# Antibody Fv substitutions against UPF0102 protein H9690_06360

The target is UPF0102 protein H9690_06360 from Bacillota.

Target sequence: MNNKTKGDSGERIAENYLKSKGYRIVDRNFRTREGEIDIIAANDGYLVFVEVKERFSDKYGYAAEAVGLRKQNKISQVASQYIKKYRYFDVNVRFDVIEVYFDEKRIEHIENAFDSFLRY

Starting Fv, with heavy (HC) and light (LC) chains each numbered sequentially: VH: QVQLKESGPGLVAPSQSLSITCTVSGFSLTEYDVHWVRQPPGKGLEWLGMMYAKNLESYNSALKSRLSISKDNSKSQVFLKMNSLQTDDTAMYYCASMNYDEDDAKDYWGQGTSVTVSS VL: DIVMTQSPSSLAMSVGQKVTMNCKSSQSLLGVLGIYYLLAWYQQKPGQSPKLLIYFASRRASGVPDRFIGSGSGTDFTLTISSVEAEDLADYFCQQSALGPYTFGGGTKVEIK

Structure prediction before any mutation:
């Protein structure tokens, strides 16, 4: 089984979670040469760029892995491209992480998981 | 070539609803935004709201409770509905596509449709 | 909402004179990407739909004559017509698109003496 198949399952779970919390799903799997954003959603005046991370176990207490600075830069570059393409200059922007724990059957939603490096 | 055209009722009685259709050609509603702007006779411009290309609406704060914007991408139409009209809602109503990017700005307006609210 | 205040409300000029009008916002118009001031200037001639002159505070829209000059940053913006012509008789509106809902200024009416 490849990681892409599991990633798609985690993204679907994350999307349903966001909808259950009142988010509108704006776009999915927006890709550019610089990278990809898994989910783009809107809530409470924010355009929210979501990175989905899949976990199978965390029962031994190791800390959840943060999104690294290189990945943060890639996500920010892709988000800037999205904002320019669809003219979302007029909304607040937020970067979230959703962790899907398959064995524990739970979701951790980390709002404002990192600051943007929105660049031109 | 890009065109926008408003079609509305002209005359509406107080307390009734207004429905205006903006029909667009020359661009796709899945890629470009459409805005609604009104102008009372002899007065300035008032932004009413917009429909983003991607699944969002935004509304004038003072009018939000009375406004609804929707679209039909396959018909290339954007709809404005306003409830509970009063005489001070008498205005010219425009739809417009305001698309700015780093290299150019493409700004297209309809001719406007006049709406009079009178008994 | 961001309040846009224009001044003066009207002015009258002779052909060839320099026209200056101002637009102030209640908060910075620097957009989310941190590179553009999202301030536009519109011209509306009598009986016509509005027409874009300036976007991103200082960039002329396609087909707009060089005499129209937008400037400013932060909360303070200026439209200048370097040498006014008879066809510039119009109302001029600033508009912010830095934060929804969008708002227009009250307008400046330019008359030709």
């Amino acid at each position: 089984m490849n990681n892409k198949t599991k990633g798609d399952s985690g993204e679907r779970i994350a999307e349903n979670y966001l909808k259950s919390k009142g988010y509108r799903i704006v776009d999915r799997n927006f890709r550019t040469r610089e990278g990809e954003i898994d989910i783009i959603a809107a809530n409470d005046g924010y355009l929210v760029f979501v990175e989905v991370k899949e976990r199978f176990s965390d029962k031994y207490g190791y800390a959840a892995e943060a999104v690294g600075l290189r990945k943060q830069n890639k996500i920010s570059q892709v988000a800037s491209q999205y904002i320019k393409k669809y003219r979302y200059f007029d909304v607040n922007v937020r970067f979230d992480v959703i962790e899907v724990y398959f064995d524990e059957k739970r979701i951790e939603h980390i709002e404002n998981a990192f600051d943007s490096f929105l660049r031109y | 070539q890009v065109q926008l055209k408003e079609s509305g009722p002209g005359l509406v009685a107080p307390s009734q609803s207004l429905s205006i259709t903006c029909t667009v050609s020359g661009f796709s509603l899945t890629e470009y935004d459409v805005h609604w702007v009104r102008q009372p006779p002899g007065k300035g411009l008032e932004w009413l709201g917009m429909m983003y290309a991607k699944n969002l609406e935004s509304y004038n704060s003072a009018l939000k409770s009375r406004l609804s914007i929707s679209k039909d991408n396959s018909k290339s139409q954007v709809f404005l509905k306003m409830n509970s009209l009063q005489t001070d809602d008498t205005a010219m109503y425009y739809c417009a596509s305001m698309n700015y990017d780093e290299d150019d700005a493409k700004d297209y307006w309809g001719q406007g449709t006049s709406v009079t609210v009178s008994s | 909402d961001i309040v846009m205040t224009q001044s003066p409300s009207s002015l009258a000029m002779s052909v060839g004179q320099k026209v200056t009008m101002n637009c102030k916002s209640s908060q910075s118009l620097l957009g989310v990407l941190g590179i553009y001031y999202l301030l536009a200037w519109y011209q509306q001639k009598p009986g016509q739909s509005p027409k874009l002159l300036i976007y991103f505070a200082s960039r002329r829209a396609s087909g707009v004559p060089d005499r129209f000059i937008g400037s400013g940053s932060g909360t303070d913006f200026t439209l200048t017509i370097s040498s006014v012509e008879a066809e510039d008789l119009a109302d001029y509106f600033c508009q912010q698109s830095a934060l929804g809902p969008y708002t227009f200024g009250g307008g400046t009416k330019v008359e030709i003496k």

All structures and binding outcomes here are predictions drawn from modelled interfaces, and none is a measurement.

## HC Tyr52 and the light-chain loops

The first mutant combines HC Tyr52Phe with LC Ala98Leu, and computed binding goes down sharply. In the starting design, which serves as the reference, HC Tyr52 lies against target Tyr88 and hydrogen-bonds to target Asp90, while LC Ala98 only grazes target Phe89 and Asp90. Phenylalanine lacks the bonding hydroxyl, and leucine may crowd its neighbours. The mutant has no reliable pose, so both explanations are inferences.

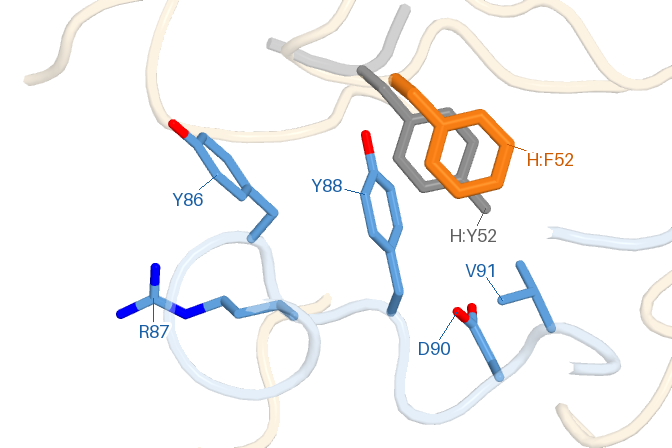
HC Tyr52Phe near target Tyr88 and Asp90, with the old side chain in gray, the new in orange and target residues in blue. Dashes in these pictures mark polar contacts in a single prediction; a bond that most other predictions lack is treated as absent in the text.

Pairing HC Tyr52Phe with LC Gly31Tyr also makes predicted affinity fall steeply. LC Gly31 in CDR-L1 lightly brushes target Phe89, and a tyrosine there adds bulk while restricting the backbone. The missing HC hydroxyl is a shared suspect, but no dependable complex emerges to show its role.

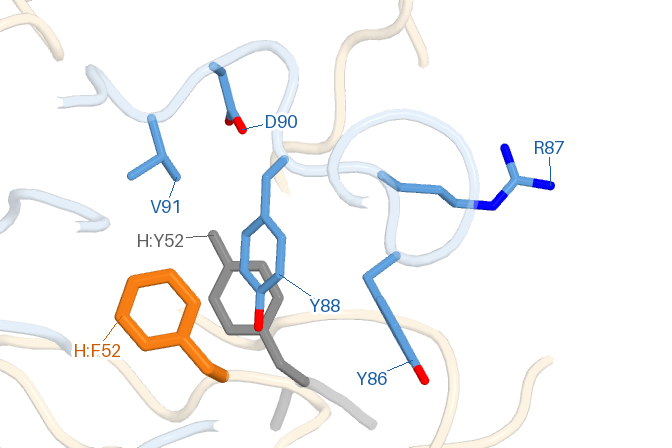
HC Tyr52Phe beside target Tyr86, Arg87, Tyr88, Asp90 and Val91.

A mutant carrying HC Leu56Phe and LC Leu33Tyr underperforms in silico by a wide margin. In the reference, HC Leu56 rests on target Arg24, Val26, Ala42 and Tyr88, and LC Leu33 nestles among target Ser80, Ile83, Lys84, Phe89 and Leu118. Either aromatic ring could overfill a site that accommodates leucine, and the uncertain pose cannot distinguish them.

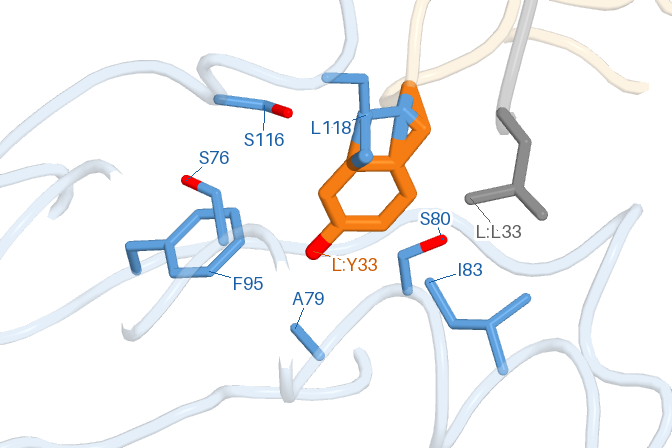
LC Leu33Tyr among target residues including Ser80, Ile83, Phe95 and Leu118.

With HC Tyr52Trp and LC Leu33Val, computed binding again drops far below the reference. Tryptophan puts a larger ring, with a differently placed donor, where tyrosine meets target Tyr88 and Asp90. Valine may be too short to fill the hydrophobic site of LC Leu33. The new contacts cannot be modelled with confidence.

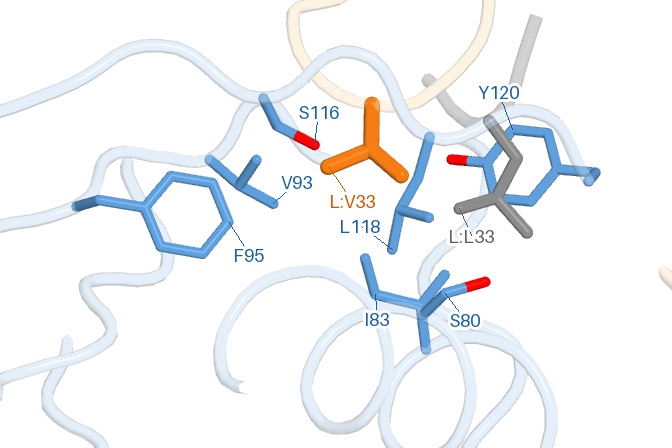
LC Leu33Val with target Ser80, Ile83, Val93, Leu118 and Tyr120.

Predicted affinity falls heavily for the combination of HC Tyr52Val, LC Leu33Ile and LC Ile35Tyr, which yields no trustworthy pose. Valine removes both ring and hydroxyl at HC 52, isoleucine moves the branch point at LC 33, and tyrosine enlarges the residue that rests on target Tyr120. The LC 33 site may be sensitive to shape as well as size, although no mutant tests it alone.

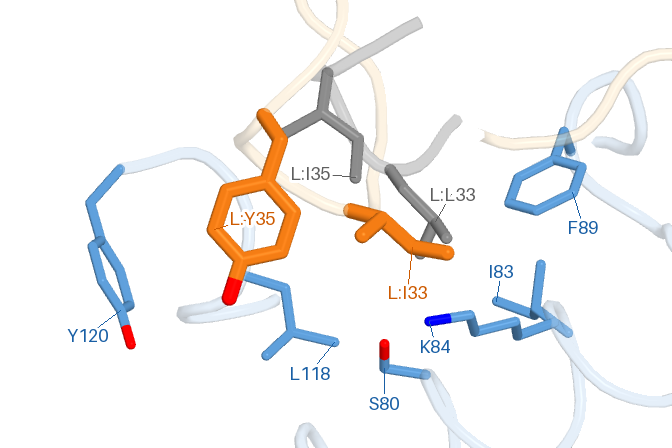
LC Leu33Ile and Ile35Tyr near target Ile83, Phe89, Leu118 and Tyr120.

HC Tyr52Phe together with LC Ile35Leu greatly underperforms in silico, again without a settled pose. Leucine preserves the size and hydrophobicity of the side chain facing target Tyr120. Such a mild partner strengthens the suspicion that the hydroxyl of HC Tyr52 matters, without proving it.

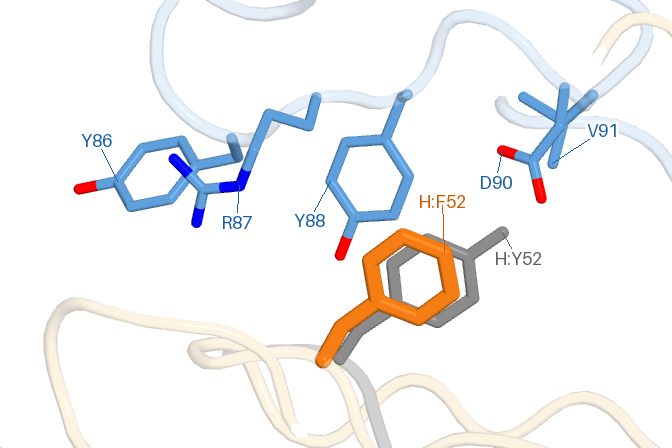
HC Tyr52Phe, laid onto the reference pose, near target Tyr88 and Asp90.

## Heavy-chain loops around target Val26 and Tyr88

When HC Tyr32Leu accompanies HC Lys54Arg, computed binding goes down substantially. HC Tyr32 has only a glancing contact with target Arg87, whereas HC Lys54 lies along target Val26 and Tyr86 and forms a salt bridge with target Asp27. Arginine keeps the charge, but its broad tip may fit poorly, or the lost tyrosine may have supported CDR-H1. The pose is too uncertain to decide, and the starting design remains the reference.

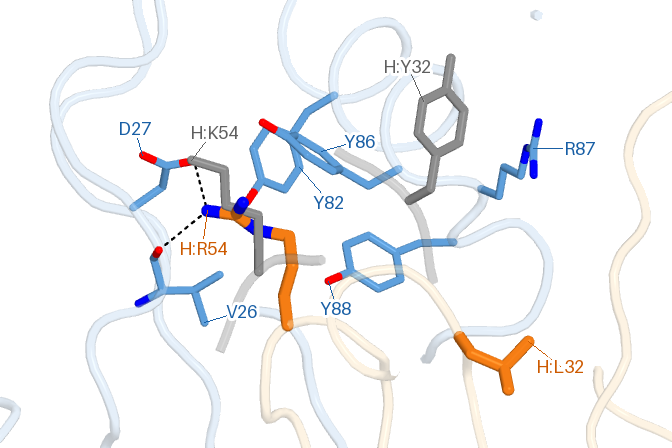
HC Lys54Arg and Tyr32Leu near target Val26, Asp27, Tyr86 and Arg87.

The next mutant joins HC Ala53Ser to HC Leu56Phe, and predicted affinity rises. Where alanine only skimmed target Tyr86 and Arg87, serine hydrogen-bonds to target Tyr88. HC Phe56 keeps leucine's contacts with target Val26, Ala42 and Tyr88, gives up Arg24, and reaches Leu47 and Val91. A ring seems well suited to this broad hydrophobic patch, though the credit belongs to the pair. Its tolerance here points to LC Leu33Tyr as the likelier liability in the earlier pairing.

Elsewhere, HC Lys64 gains a salt bridge with target Asp44. Target Arg87 exchanges polar bonds to HC Asp33 and Asn99 for packing against HC Tyr32 and Asp101. The hydrogen bond from HC Tyr52 to target Asp90 also disappears, so it is not required in every favourable pose. This mutant becomes the reference.

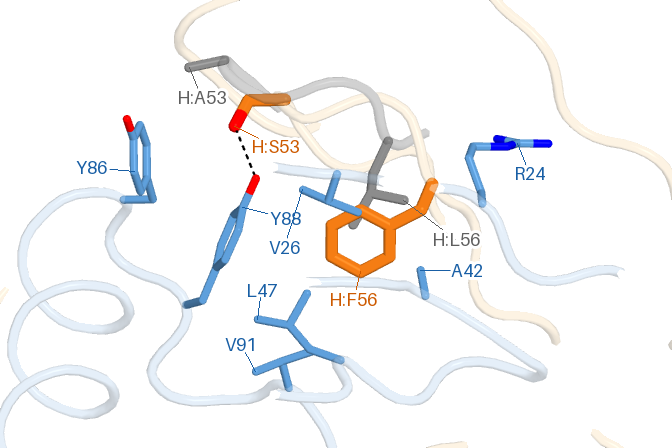
HC Leu56Phe and Ala53Ser with target Val26, Ala42, Leu47, Tyr88 and Val91.

Adding HC Asp33Ser and HC Ser53Ile sends computed binding down markedly. Isoleucine cannot make serine's hydrogen bond and only brushes target Tyr86, Arg87 and Tyr88. HC 33, already marginal beside target Tyr88, keeps no stable contact. LC Leu38 also loses its packing on target Phe89, and a new hydrogen bond from HC Glu102 to target Tyr120 apparently does not compensate.

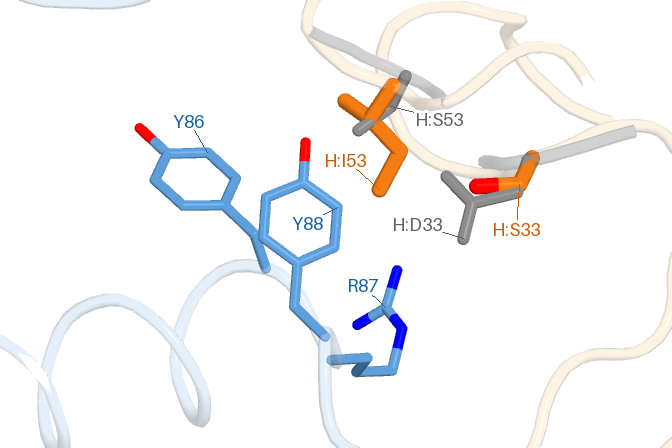
HC Ser53Ile and Asp33Ser beside target Tyr86, Arg87 and Tyr88.

The mutant with HC Ser53Val, HC Glu57Asp and LC Phe56Leu underperforms severely in silico. Valine removes the hydroxyl that bonds to target Tyr88, aspartate shortens the reach toward the salt-bridge partner, target Arg24, and leucine takes a ring away from target Phe89. Any of these could contribute, and no credible pose is available to separate them.

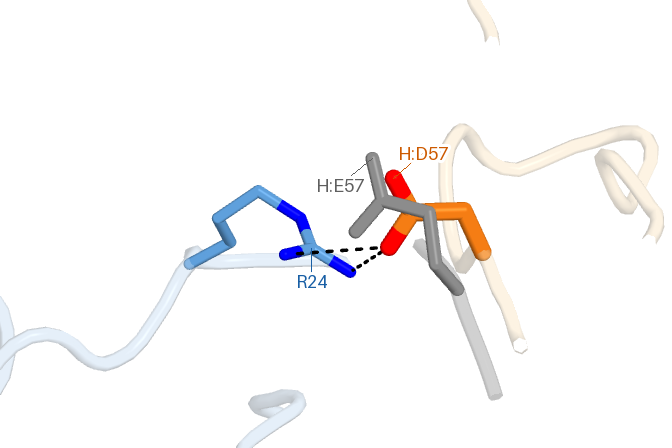
HC Glu57Asp facing target Arg24.

For HC Tyr52Phe with HC Phe56Glu, predicted affinity falls a long way and the pose becomes unreliable. HC Tyr52 packs against target Tyr88 and Val91 in this reference, with no bond to Asp90 to lose. Glutamate at HC 56 is the more obvious suspect, since it brings a charge to the nonpolar surface of target Val26, Ala42, Leu47 and Val91.

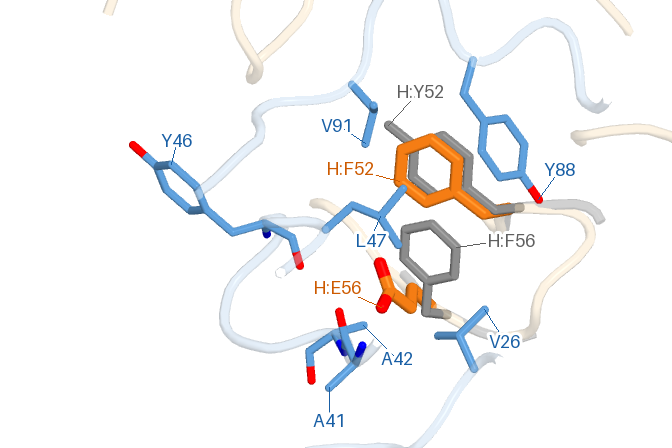
HC Phe56Glu and Tyr52Phe, laid onto the reference pose, near target Val26, Ala42, Leu47, Tyr88 and Val91.

## The CDR3 loops and the surface around target Asp90

With HC Asn99His, HC Glu102Asp and LC Pro101Ser, computed binding goes up. Local contacts explain little of this. Neither asparagine nor histidine at HC 99 holds a steady target contact. HC 102 gives up a salt bridge with target Lys84 and packing on Phe89 for a faint touch on Arg87, and LC Ser101 just reaches target Asp90, where proline had no lasting contact.

The effect may be indirect. HC Tyr52 regains its hydrogen bond to target Asp90 and packs against it, and LC Leu33 reaches target Tyr120, while HC Glu31, Tyr32 and Asp101 release their hold on target Arg87. All three substitutions are carried into the new reference.

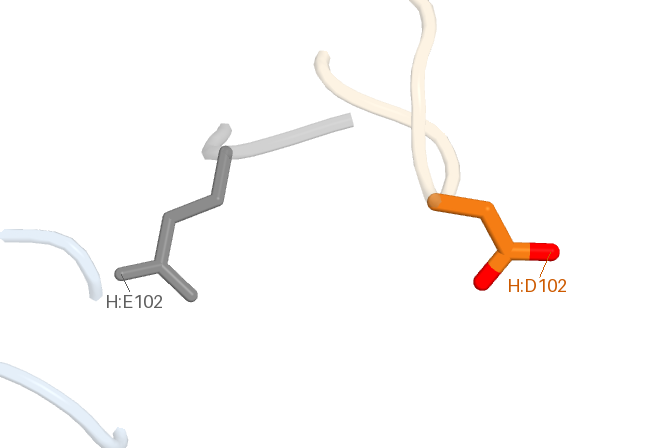
HC Glu102Asp, with the earlier binder laid onto the new pose and no target residue near enough to draw.

Introducing HC Met50His and LC Gly100Arg makes predicted affinity fall considerably. HC 50 stays in marginal contact with target Asp90. LC Gly100 forms a backbone-to-backbone hydrogen bond with that aspartate, whereas arginine loses it, bonding instead to the backbone of target Asp44 and resting on Gly45. LC Val32 also shifts from target Leu118 to Ile83 and Phe89. Glycine may permit a close backbone approach that a long side chain disrupts.

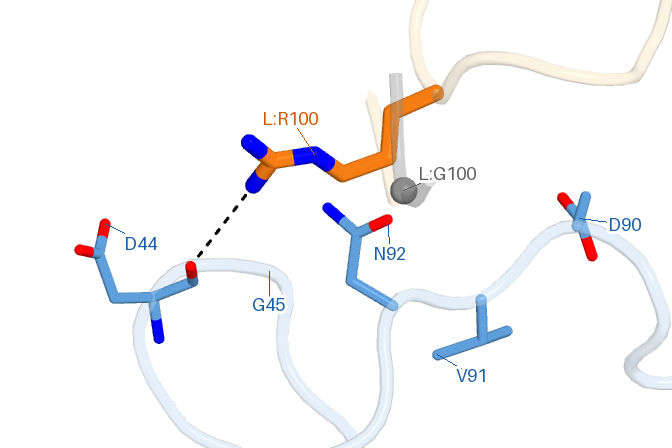
LC Gly100Arg near target Asp44, Gly45, Asp90, Val91 and Asn92.

A mutant bearing HC Lys54Trp and LC Gly100Lys underperforms the reference in silico by a large amount, with no convincing pose. HC Lys54 packs along target Val26, Tyr86 and Tyr88, pairs with Asp27 and makes a backbone hydrogen bond to Tyr88. Tryptophan adds bulk and cannot form the salt bridge, while lysine at LC 100 may disturb the backbone bond to target Asp90.

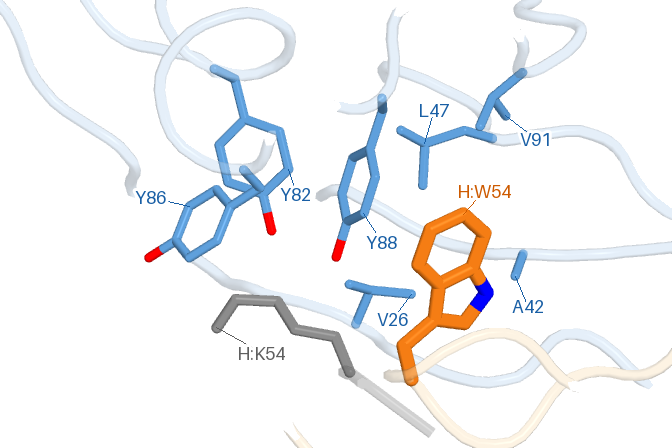
HC Lys54Trp among target Val26, Tyr82, Tyr86, Tyr88 and Val91.

## The assembled interface

The best design overall carries HC Ala53Ser, Leu56Phe, Asn99His and Glu102Asp, plus LC Pro101Ser. It far outperforms the starting design in silico, and its interface is modelled with confidence.

Final Fv: VH: QVQLKESGPGLVAPSQSLSITCTVSGFSLTEYDVHWVRQPPGKGLEWLGMMYSKNFESYNSALKSRLSISKDNSKSQVFLKMNSLQTDDTAMYYCASMHYDDDDAKDYWGQGTSVTVSS VL: DIVMTQSPSSLAMSVGQKVTMNCKSSQSLLGVLGIYYLLAWYQQKPGQSPKLLIYFASRRASGVPDRFIGSGSGTDFTLTISSVEAEDLADYFCQQSALGSYTFGGGTKVEIK

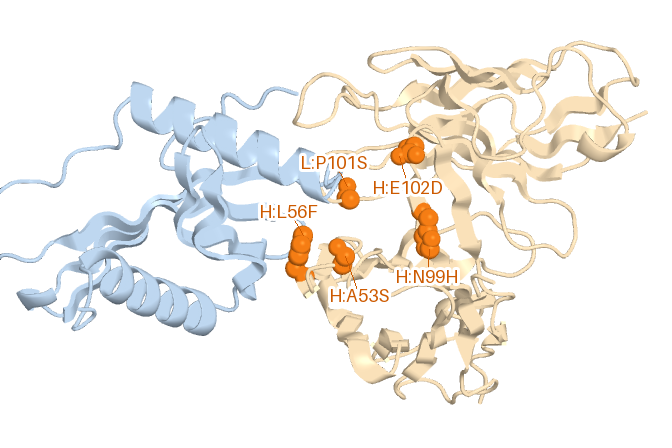
The final complex, with the target in pale blue, the binder in pale orange and side chains that differ from the start as orange spheres.

Because every mutant changes several residues, the preferences at single positions remain inferences. The predictions favour a CDR-H2 with phenylalanine at HC 56 over target Val26, Ala42, Leu47 and Tyr88, and a small hydroxyl side chain at HC 53 bonding to Tyr88. Complementary charges surround this patch: HC Lys54 meets target Asp27, HC Glu57 meets Arg24, and framework HC Lys64 meets Asp44.

Target Asp90 is best served in these models by the hydroxyls of HC Tyr52 and LC Tyr102 and the backbone of LC Gly100, although HC Asp33 leaves a like charge nearby. Target Phe89 and Tyr120 take hydrophobic packing from LC Leu33, Ile35, Tyr36, Leu38 and Phe56, with Leu33 also covering target Ile83.

The predictions disfavour combinations that replace HC Tyr52, HC Lys54 or LC Leu33, even conservatively. They also argue against branched hydrophobic residues at HC 53, an acidic residue at HC 56 and long basic side chains at LC 100.